User: An arginine in a loop of the target, a deaminase from Pseudomonadota, pairs with acidic side chains on a minibinder's helix. What else does this site ask for?

The target: MDCTAHAEIQVIGDASRKEQSVSLRGATLIASGEPCALCYMAIRMAGIRNVRIVADRYEARDNGFDYLWTYQYLNPALIDELDVVTLVNDRKLYPFQMARMGVRN

The starting binder: MSFFFAFLLIPKGKNKKVYVAVEGEGSESSSKAKKKLNDLAKKTDDVDEILEALIDAAAAIAKN

Structure prediction before any mutation:
């Protein structure tokens, strides 16, 4: 397991390789949860401006994915330059619930 | 946050290209989910439909 292999990193890397371009300008990224600071930086490096989020950073924290500590190392101006929108969906927590049921104690 | 999926839409003129990553272990269910998502994204520009399909795919992977 690679601690940096977040879904956002994987999809950006895969697309960059298959598009044969380090720029993904014009692309829209949709993520199940708000990107951590590492992923936000990768998004910015790829030139992606349009970001759509299902669960925000606090909802992700409350469901076992606490990346709040990462944002203190990121200049908030980076995020302000992006078009970040949280999507409204009645089922936004369903993937978290299913993941917890699948991971037996 | 990146616990289950990320979806990248790249406009190609009148068409679009779709990339999907899911953080589950590679499995037959995961591969089928990725294919379903890619096929749906080619048929619709409705972000809400795409979002619902992503949630369904993530839930299916988590059940395995």
């Amino acid at each position: 397991m690679d601690c940096t292999a977040h879904a956002e990193i994987q999809v950006i890397g895969d697309a960059s390789r298959k598009e044969q371009s380090v720029s993904l300008r014009g692309a829209t990224l949709i993520a199940s949860g708000e990107p951590c600071a590492l992923c936000y930086m990768a998004i910015r490096m790829a030139g992606i401006r349009n970001v759509r989020i299902v669960a925000d950073r606090y909802e992700a924290r409350d469901n076992g994915f606490d990346y709040l500590w990462t944002y203190q190392y990121l200049n908030p101006a980076l995020i302000d330059e992006l078009d970040v929108v949280t999507l409204v969906n009645d089922r936004k927590l369903y993937p978290f619930q299913m993941a917890r049921m699948g991971v037996r104690n | 946050m990146s616990f289950f999926f990320a979806f990248l839409l790249i406009p190609k003129g009148k068409n679009k290209k779709v990339y999907v990553a899911v953080e589950g272990e590679g499995s037959e269910s995961s591969s089928k989910a990725k294919k379903k998502l890619n096929d749906l994204a080619k048929k619709t520009d409705d972000v809400d439909e795409i979002l619902e399909a992503l949630i369904d795919a993530a839930a299916a992977i988590a059940k395995n």

Reply: The binder also lays its first strand along a target strand and sets phenylalanines against a hydrophobic patch. All structures and binding changes here are computed, with none measured in the lab. Each round swaps binder residues in the parent, the best design so far.

User: In the binder's first strand, Ala6 touches target Ala7, Glu8 and Val11, while Phe7 pairs backbones with target Ile30. If we make A6V and F7A, do we lose affinity?

Reply: No, we gain a great deal of predicted affinity, and this becomes the parent. The strand appears to slide by one residue: Val6 takes over Phe5's hydrogen bonds to target Ser32, and binder Ala7 fills Ala6's old spot. Phe5 now meets target Gly33, Phe65 and Phe96. The new register probably fits better, though neither swap is tested alone.

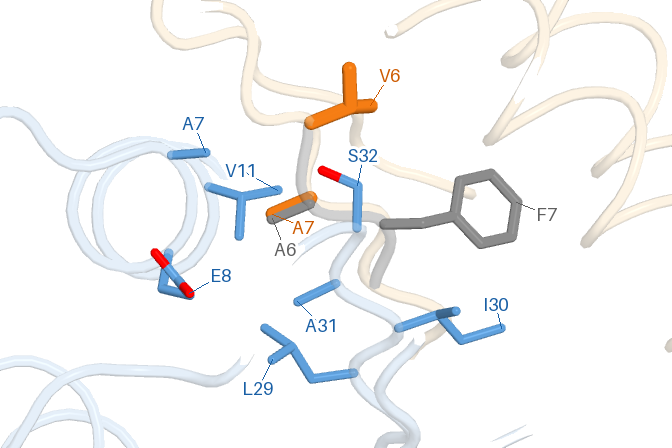
A6V and F7A near target Val11, Ile30 and Ser32, with old side chains gray, new ones orange and target residues blue. The close-ups each come from a single predicted structure, whose polar contacts are dashed; the description keeps to bonds found in a majority of the models.

User: On the binder's second helix, Leu51 contacts target Val54, Leu87 and Asn89, and Ala62 contacts target Met98 and Ala99. Are L51I and A62V bad news?

Reply: Yes, predicted binding weakens, so both are dropped. Ile51 loses target Val54, while Val62 keeps the same partners. Beta-branched residues suit helices less well, which may contribute.

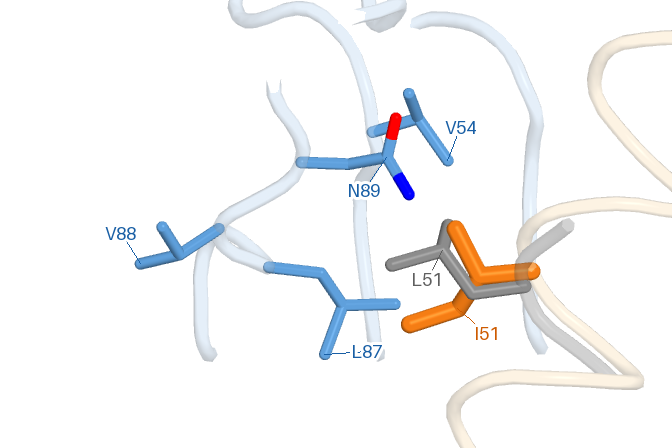
L51I beside target Val54, Leu87 and Asn89.

User: Binder Pro11 grazes target Glu19 and Ala27, and Ala58 rests on target Pro95. What happens to affinity with P11G and A58S?

Reply: Predicted affinity falls, and the parent stays. Gly11 has no stable contact, Ser58 still meets target Pro95, and the binder shifts, taking Phe4 off target Pro95 and Phe96. A floppier strand or a hydroxyl against the proline ring could be responsible.

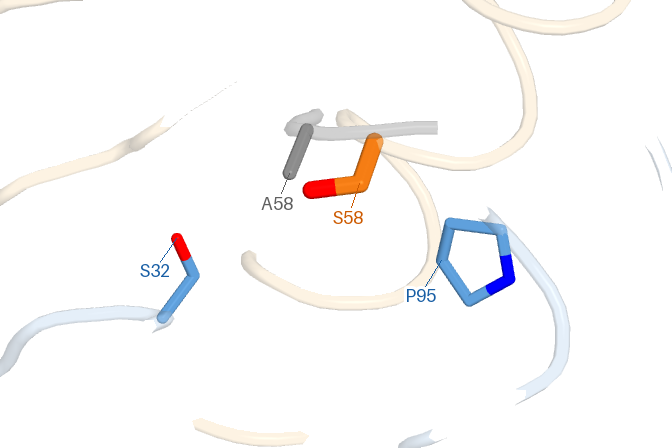
A58S with target Ser32 and Pro95.

User: Binder Ala7 nestles against target Ala7, Glu8 and Val11, and loop residue Lys12 touches target Gly26. Is the A7Q, K12R variant an improvement?

Reply: No, it is predicted to be a large step backward. Arg12 keeps the glycine contact, but Gln7 leaves alanine's niche and pairs backbones with target Ile30, as Phe7 once did. The niche may be too small for glutamine.

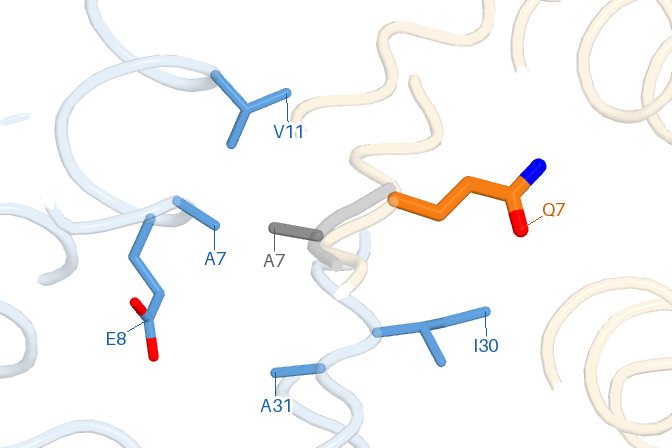
A7Q near target Ala7, Glu8, Val11 and Ile30.

User: Binder Leu9 lies among target Val11, Ile12, Ala15 and Ala27. Glu52 hydrogen-bonds to target Asn89 and forms a salt bridge with that loop arginine, Arg91. Would you expect L9P and E52D to loosen the hold?

Reply: Yes, the predicted hold loosens sharply, and the binder cannot be placed reliably, so new contacts are unknown. Proline lacks a backbone NH and tends to disrupt strands, while aspartate has less reach than glutamate. Either could matter.

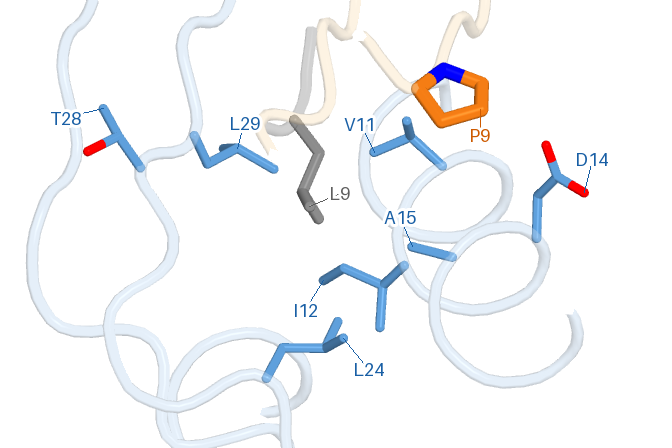
L9P, overlaid on the parent's pose, near target Val11, Ile12 and Ala15.

User: Tyr19, on the binder's second strand, touches target Ala15 and Lys18 and hydrogen-bonds to Glu19. Binder Ile55 contacts target Val54, Asn89, Arg91, Tyr94 and Pro95. If we make Y19F and I55N, do we lose affinity?

Reply: Yes, predicted affinity falls steeply. Phe19 has no hydroxyl for the glutamate, and Asn55 touches only target Leu93 and Pro95. Losing a hydrogen bond and putting an amide in a largely nonpolar site are both plausible costs.

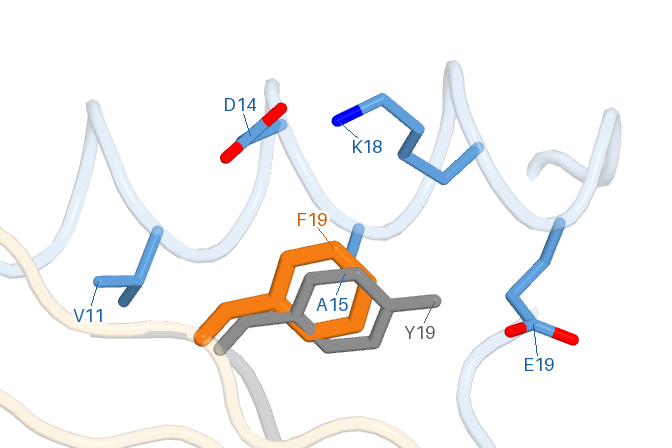
Y19F against target Asp14, Ala15, Lys18 and Glu19.

User: Binder Glu23, in a loop, touches target His6 and bonds to the target's Ala7 backbone, close to the like charge of Glu8. Is E23D bad news when paired with L51F, at the leucine beside target Leu87?

Reply: Neither good nor bad in the prediction, so the parent stays. Asp23 keeps both the hydrogen bond and the unfavorable charge. Phe51 meets target Ile30, Arg52 and Leu87, suggesting room for a ring.

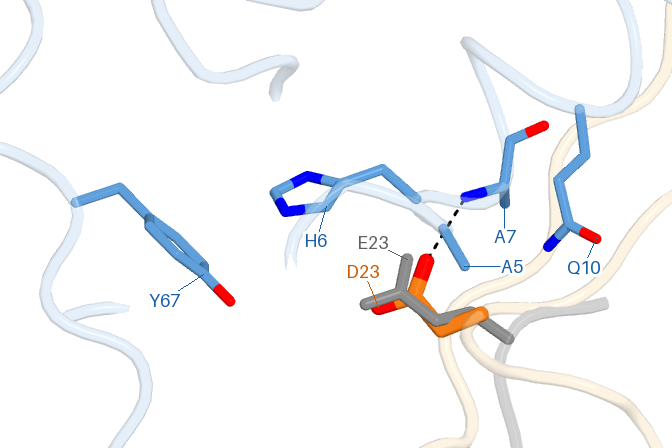
E23D near target His6, Ala7 and Gln10.

User: Binder Lys12 touches target Gly26, and Val20 just brushes target Val11. What happens with K12I and V20A?

Reply: Predicted affinity drops heavily. Ile12 has no lasting contact, Ala20 still brushes the valine, and binder Leu9 loses target Ala15 and Ala27. Such light contacts hardly explain the drop; Val20 may support the binder's own fold.

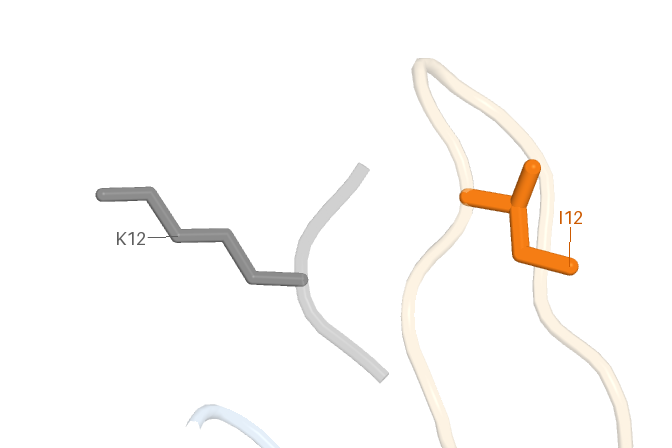
K12I, with the parent overlaid on the new pose and no target residue close enough to draw.

User: Ala59, on the binder's second helix, touches target Tyr94, Pro95 and Met98. Is A59V an improvement?

Reply: No, it is predicted to be on par and is not kept. Val59 retains the tyrosine and proline but loses the methionine, and binder Ile55 loses target Tyr94. The extra bulk seems only to redistribute the packing.

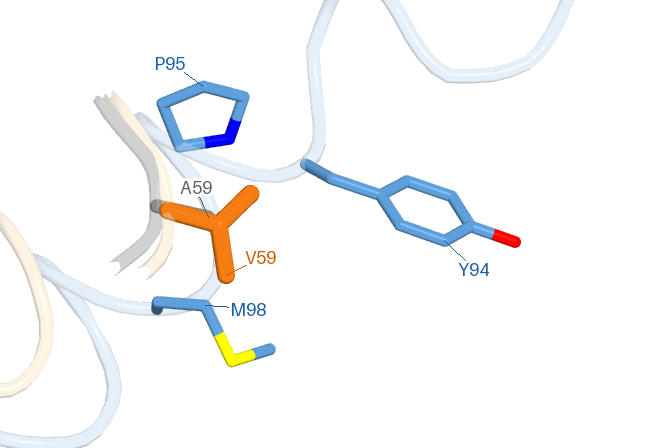
A59V beside target Tyr94, Pro95 and Met98.

User: Back to binder Pro11, with its faint contact to target Glu19 and Ala27. Would you expect P11R to loosen the hold?

Reply: No, it tightens the predicted hold, giving a new parent. Arg11 forms a salt bridge with target Glu19, bonds to the target's Arg25 backbone and lies against its Leu24 and Ala27. A long, positive side chain apparently reaches partners that proline cannot.

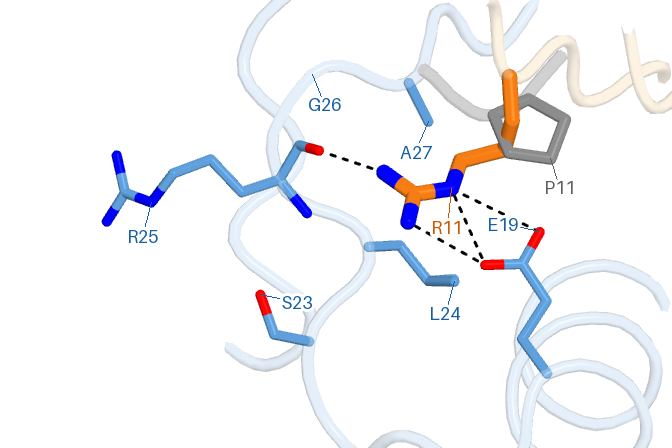
P11R among target Glu19, Leu24, Arg25 and Ala27.

User: Binder Leu9 still sits by target Val11, Ile12, Ala15 and Ala27, and Leu54 covers target Ile30 and Ser32. If we make L9R and L54V, do we lose affinity?

Reply: Yes, the predicted loss is large. Arg9 abandons the hydrophobic pocket to bond with target Thr28, Val54 only skims target Ser32, and the binder shifts. The pocket probably rejects a charge, and valine may be too short to cover the target strand.

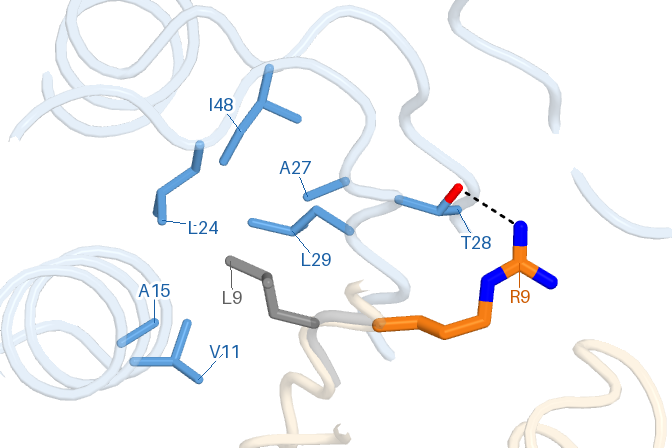
L9R near target Val11, Ala15, Ala27 and Thr28.

User: Binder Glu23 now touches only target His6, and Gly24 has no regular partner. Are E23S and G24Y bad news?

Reply: No, they are good news for predicted binding, and both enter the parent. Tyr24 lies along target Met1, Asp2, Cys3 and Ala5, hydrogen-bonding to the Cys3 and Ala5 backbones and to His6. Ser23 makes only light contacts. The added packing may help, as may removing an acid near target Glu8.

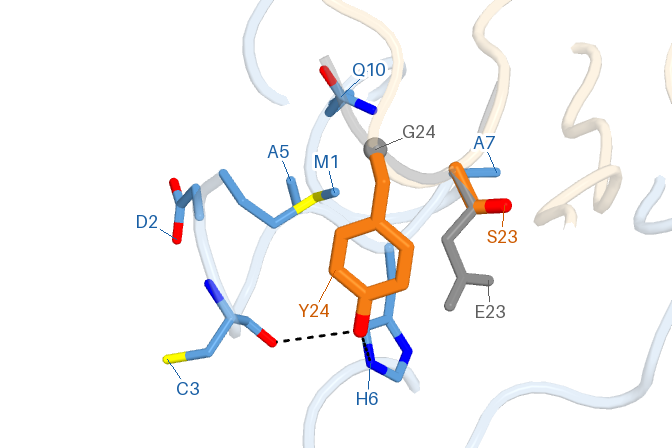
E23S and G24Y with target Met1, Asp2, Cys3, Ala5 and His6.

User: Phe3, in the binder's opening loop, leans on target Phe65. What happens to affinity with F3H?

Reply: Predicted affinity holds steady, and the parent stays. His3 makes no persistent contact, so this particular aromatic pairing seems dispensable.

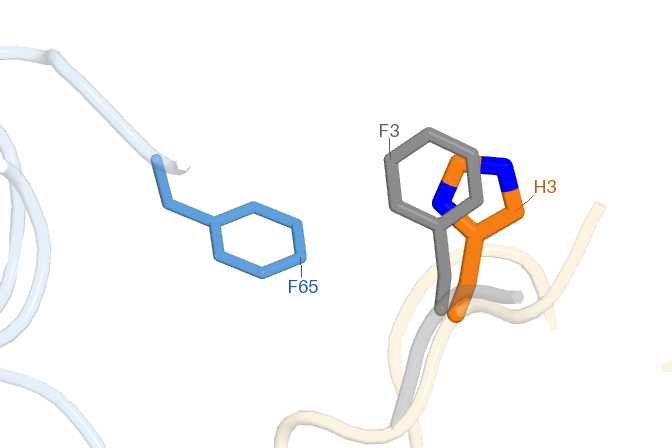
F3H near target Phe65.

User: Binder Leu8 rests on target Ile30 and pairs backbones with it, while Leu9 fills the pocket by target Val11 and Ala15. Is the L8N, L9M variant an improvement?

Reply: No, it is a major predicted setback. Asn8 keeps the backbone bond but loses the side-chain packing. Met9 stays in the pocket, trading target Ala27 for Leu24 and Ile48. Uncovering target Ile30 is a likely cost, though methionine may share the blame.

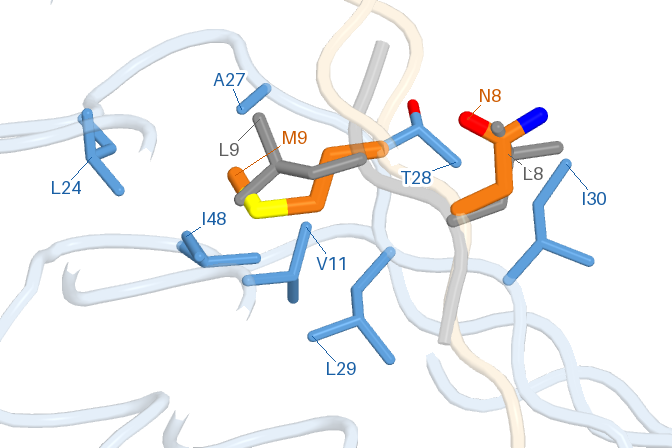
L8N and L9M near target Val11, Leu24, Ile30 and Ile48.

User: The backbone of Val22, on the binder's second strand, hydrogen-bonds to target Gln10. Would you expect V22P to loosen the hold?

Reply: Yes, the modelled hold loosens. Pro22 loses that bond, probably because it has no NH to donate. Binder Phe4 also comes away from target Phe65, Pro95 and Phe96.

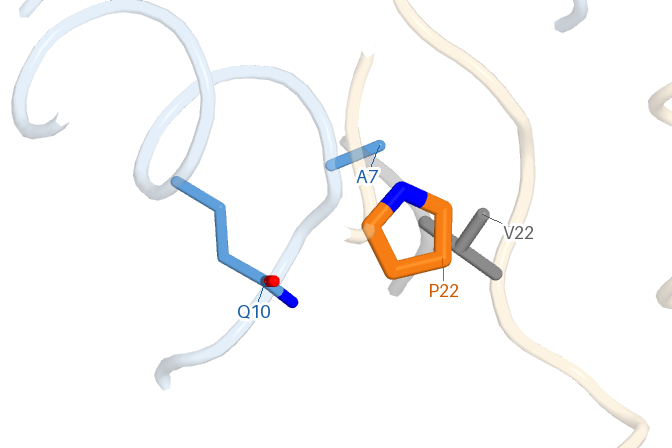
V22P beside target Ala7 and Gln10.

User: Binder Leu51 contacts target Val54, Leu87 and Asn89, and Ala59 contacts target Tyr94 and Pro95. If we make L51T and A59V, do we lose affinity?

Reply: No, predicted affinity is kept, but the parent stands. Val59 keeps its partners, and Thr51 loses target Val54 just as Ile51 did. That contact looks optional, which hints that A62V caused the earlier decline.

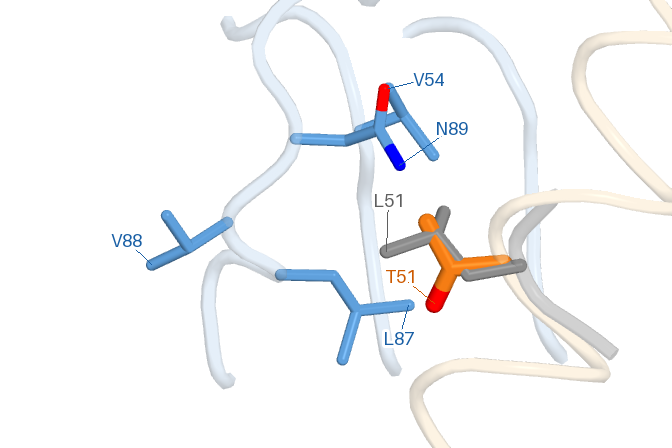
L51T beside target Val54, Leu87 and Asn89.

User: Binder Ser2 grazes target Phe65, and Tyr24 lies along the target's N-terminus. Are S2H and Y24G bad news?

Reply: Neither good nor bad by prediction, so the parent stays. His2 still grazes the phenylalanine. Gly24 loses the ring's contacts, but its backbone bonds to target Ala5 and Gln10. The earlier gain may therefore owe more to Ser23, or glycine's backbone bonding may compensate.

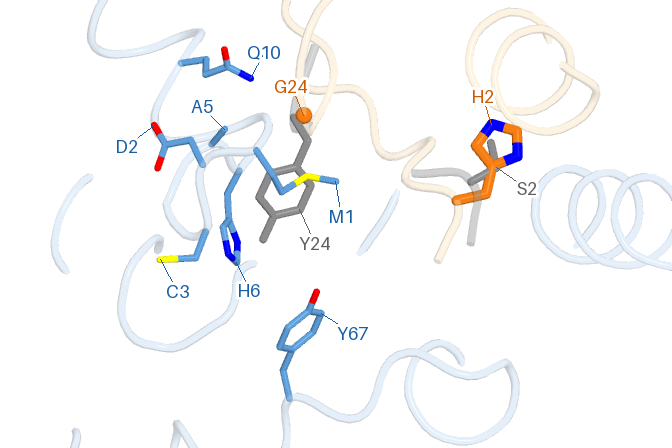
S2H and Y24G, with target Met1, Cys3, Ala5, His6 and Gln10.

User: Binder Phe5 touches target Gly33, Phe65 and Phe96, and Val6 bonds through its backbone to target Ser32. What happens with F5L and V6L?

Reply: Predicted affinity falls, so neither is kept. Leu6 preserves the bonds, but Leu5 loses target Gly33, and binder Phe4 loses target Phe65, Pro95 and Phe96. The patch may prefer a flat ring, or the strand may prefer valine.

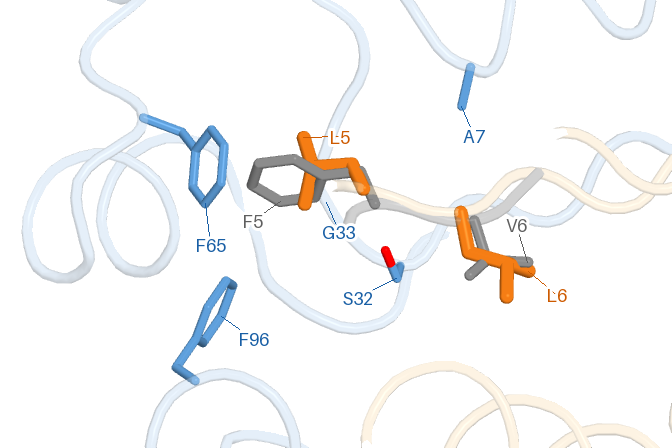
F5L and V6L near target Ser32, Gly33, Phe65 and Phe96.

User: Which design comes out best?

Reply: The one carrying A6V, F7A, P11R, E23S and G24Y. It is predicted to bind far better than the start, with a confidently modelled interface.

Its sequence: MSFFFVALLIRKGKNKKVYVAVSYEGSESSSKAKKKLNDLAKKTDDVDEILEALIDAAAAIAKN

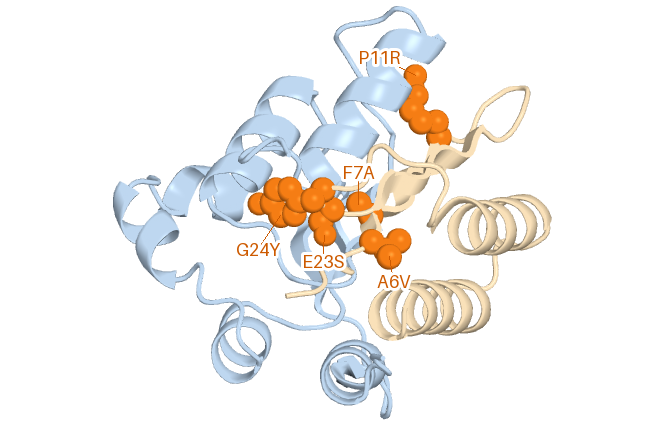
The final complex, with the target pale blue, the binder pale orange and the changed side chains as orange spheres.

User: So what does this target want from a binder?

Reply: The predictions favor a strand paired with target Thr28, Ile30 and Ser32, with valine at binder position 6, a small residue at 7 and leucines at 8 and 9. Binder Phe4 and Phe5 cover the patch around target Phe65 and Phe96; many weaker variants lose some of Phe4's contacts. Target Glu19 is served by binder Arg11, the clearest single-swap gain, and by Tyr19's hydroxyl.

On the helix, the favored design keeps hydrophobic Leu54 and Ile55, alanines at 58 and 62, and acids at 52 and 56 facing target Arg91. Serine appears to suit binder position 23, while 2, 3, 24, 51 and 59 tolerate some change. The predictions disfavor proline at binder positions 9 and 22, polar or charged residues at 7, 8, 9 and 55, and trimming Val20 or Leu54, although most of that evidence comes from paired swaps.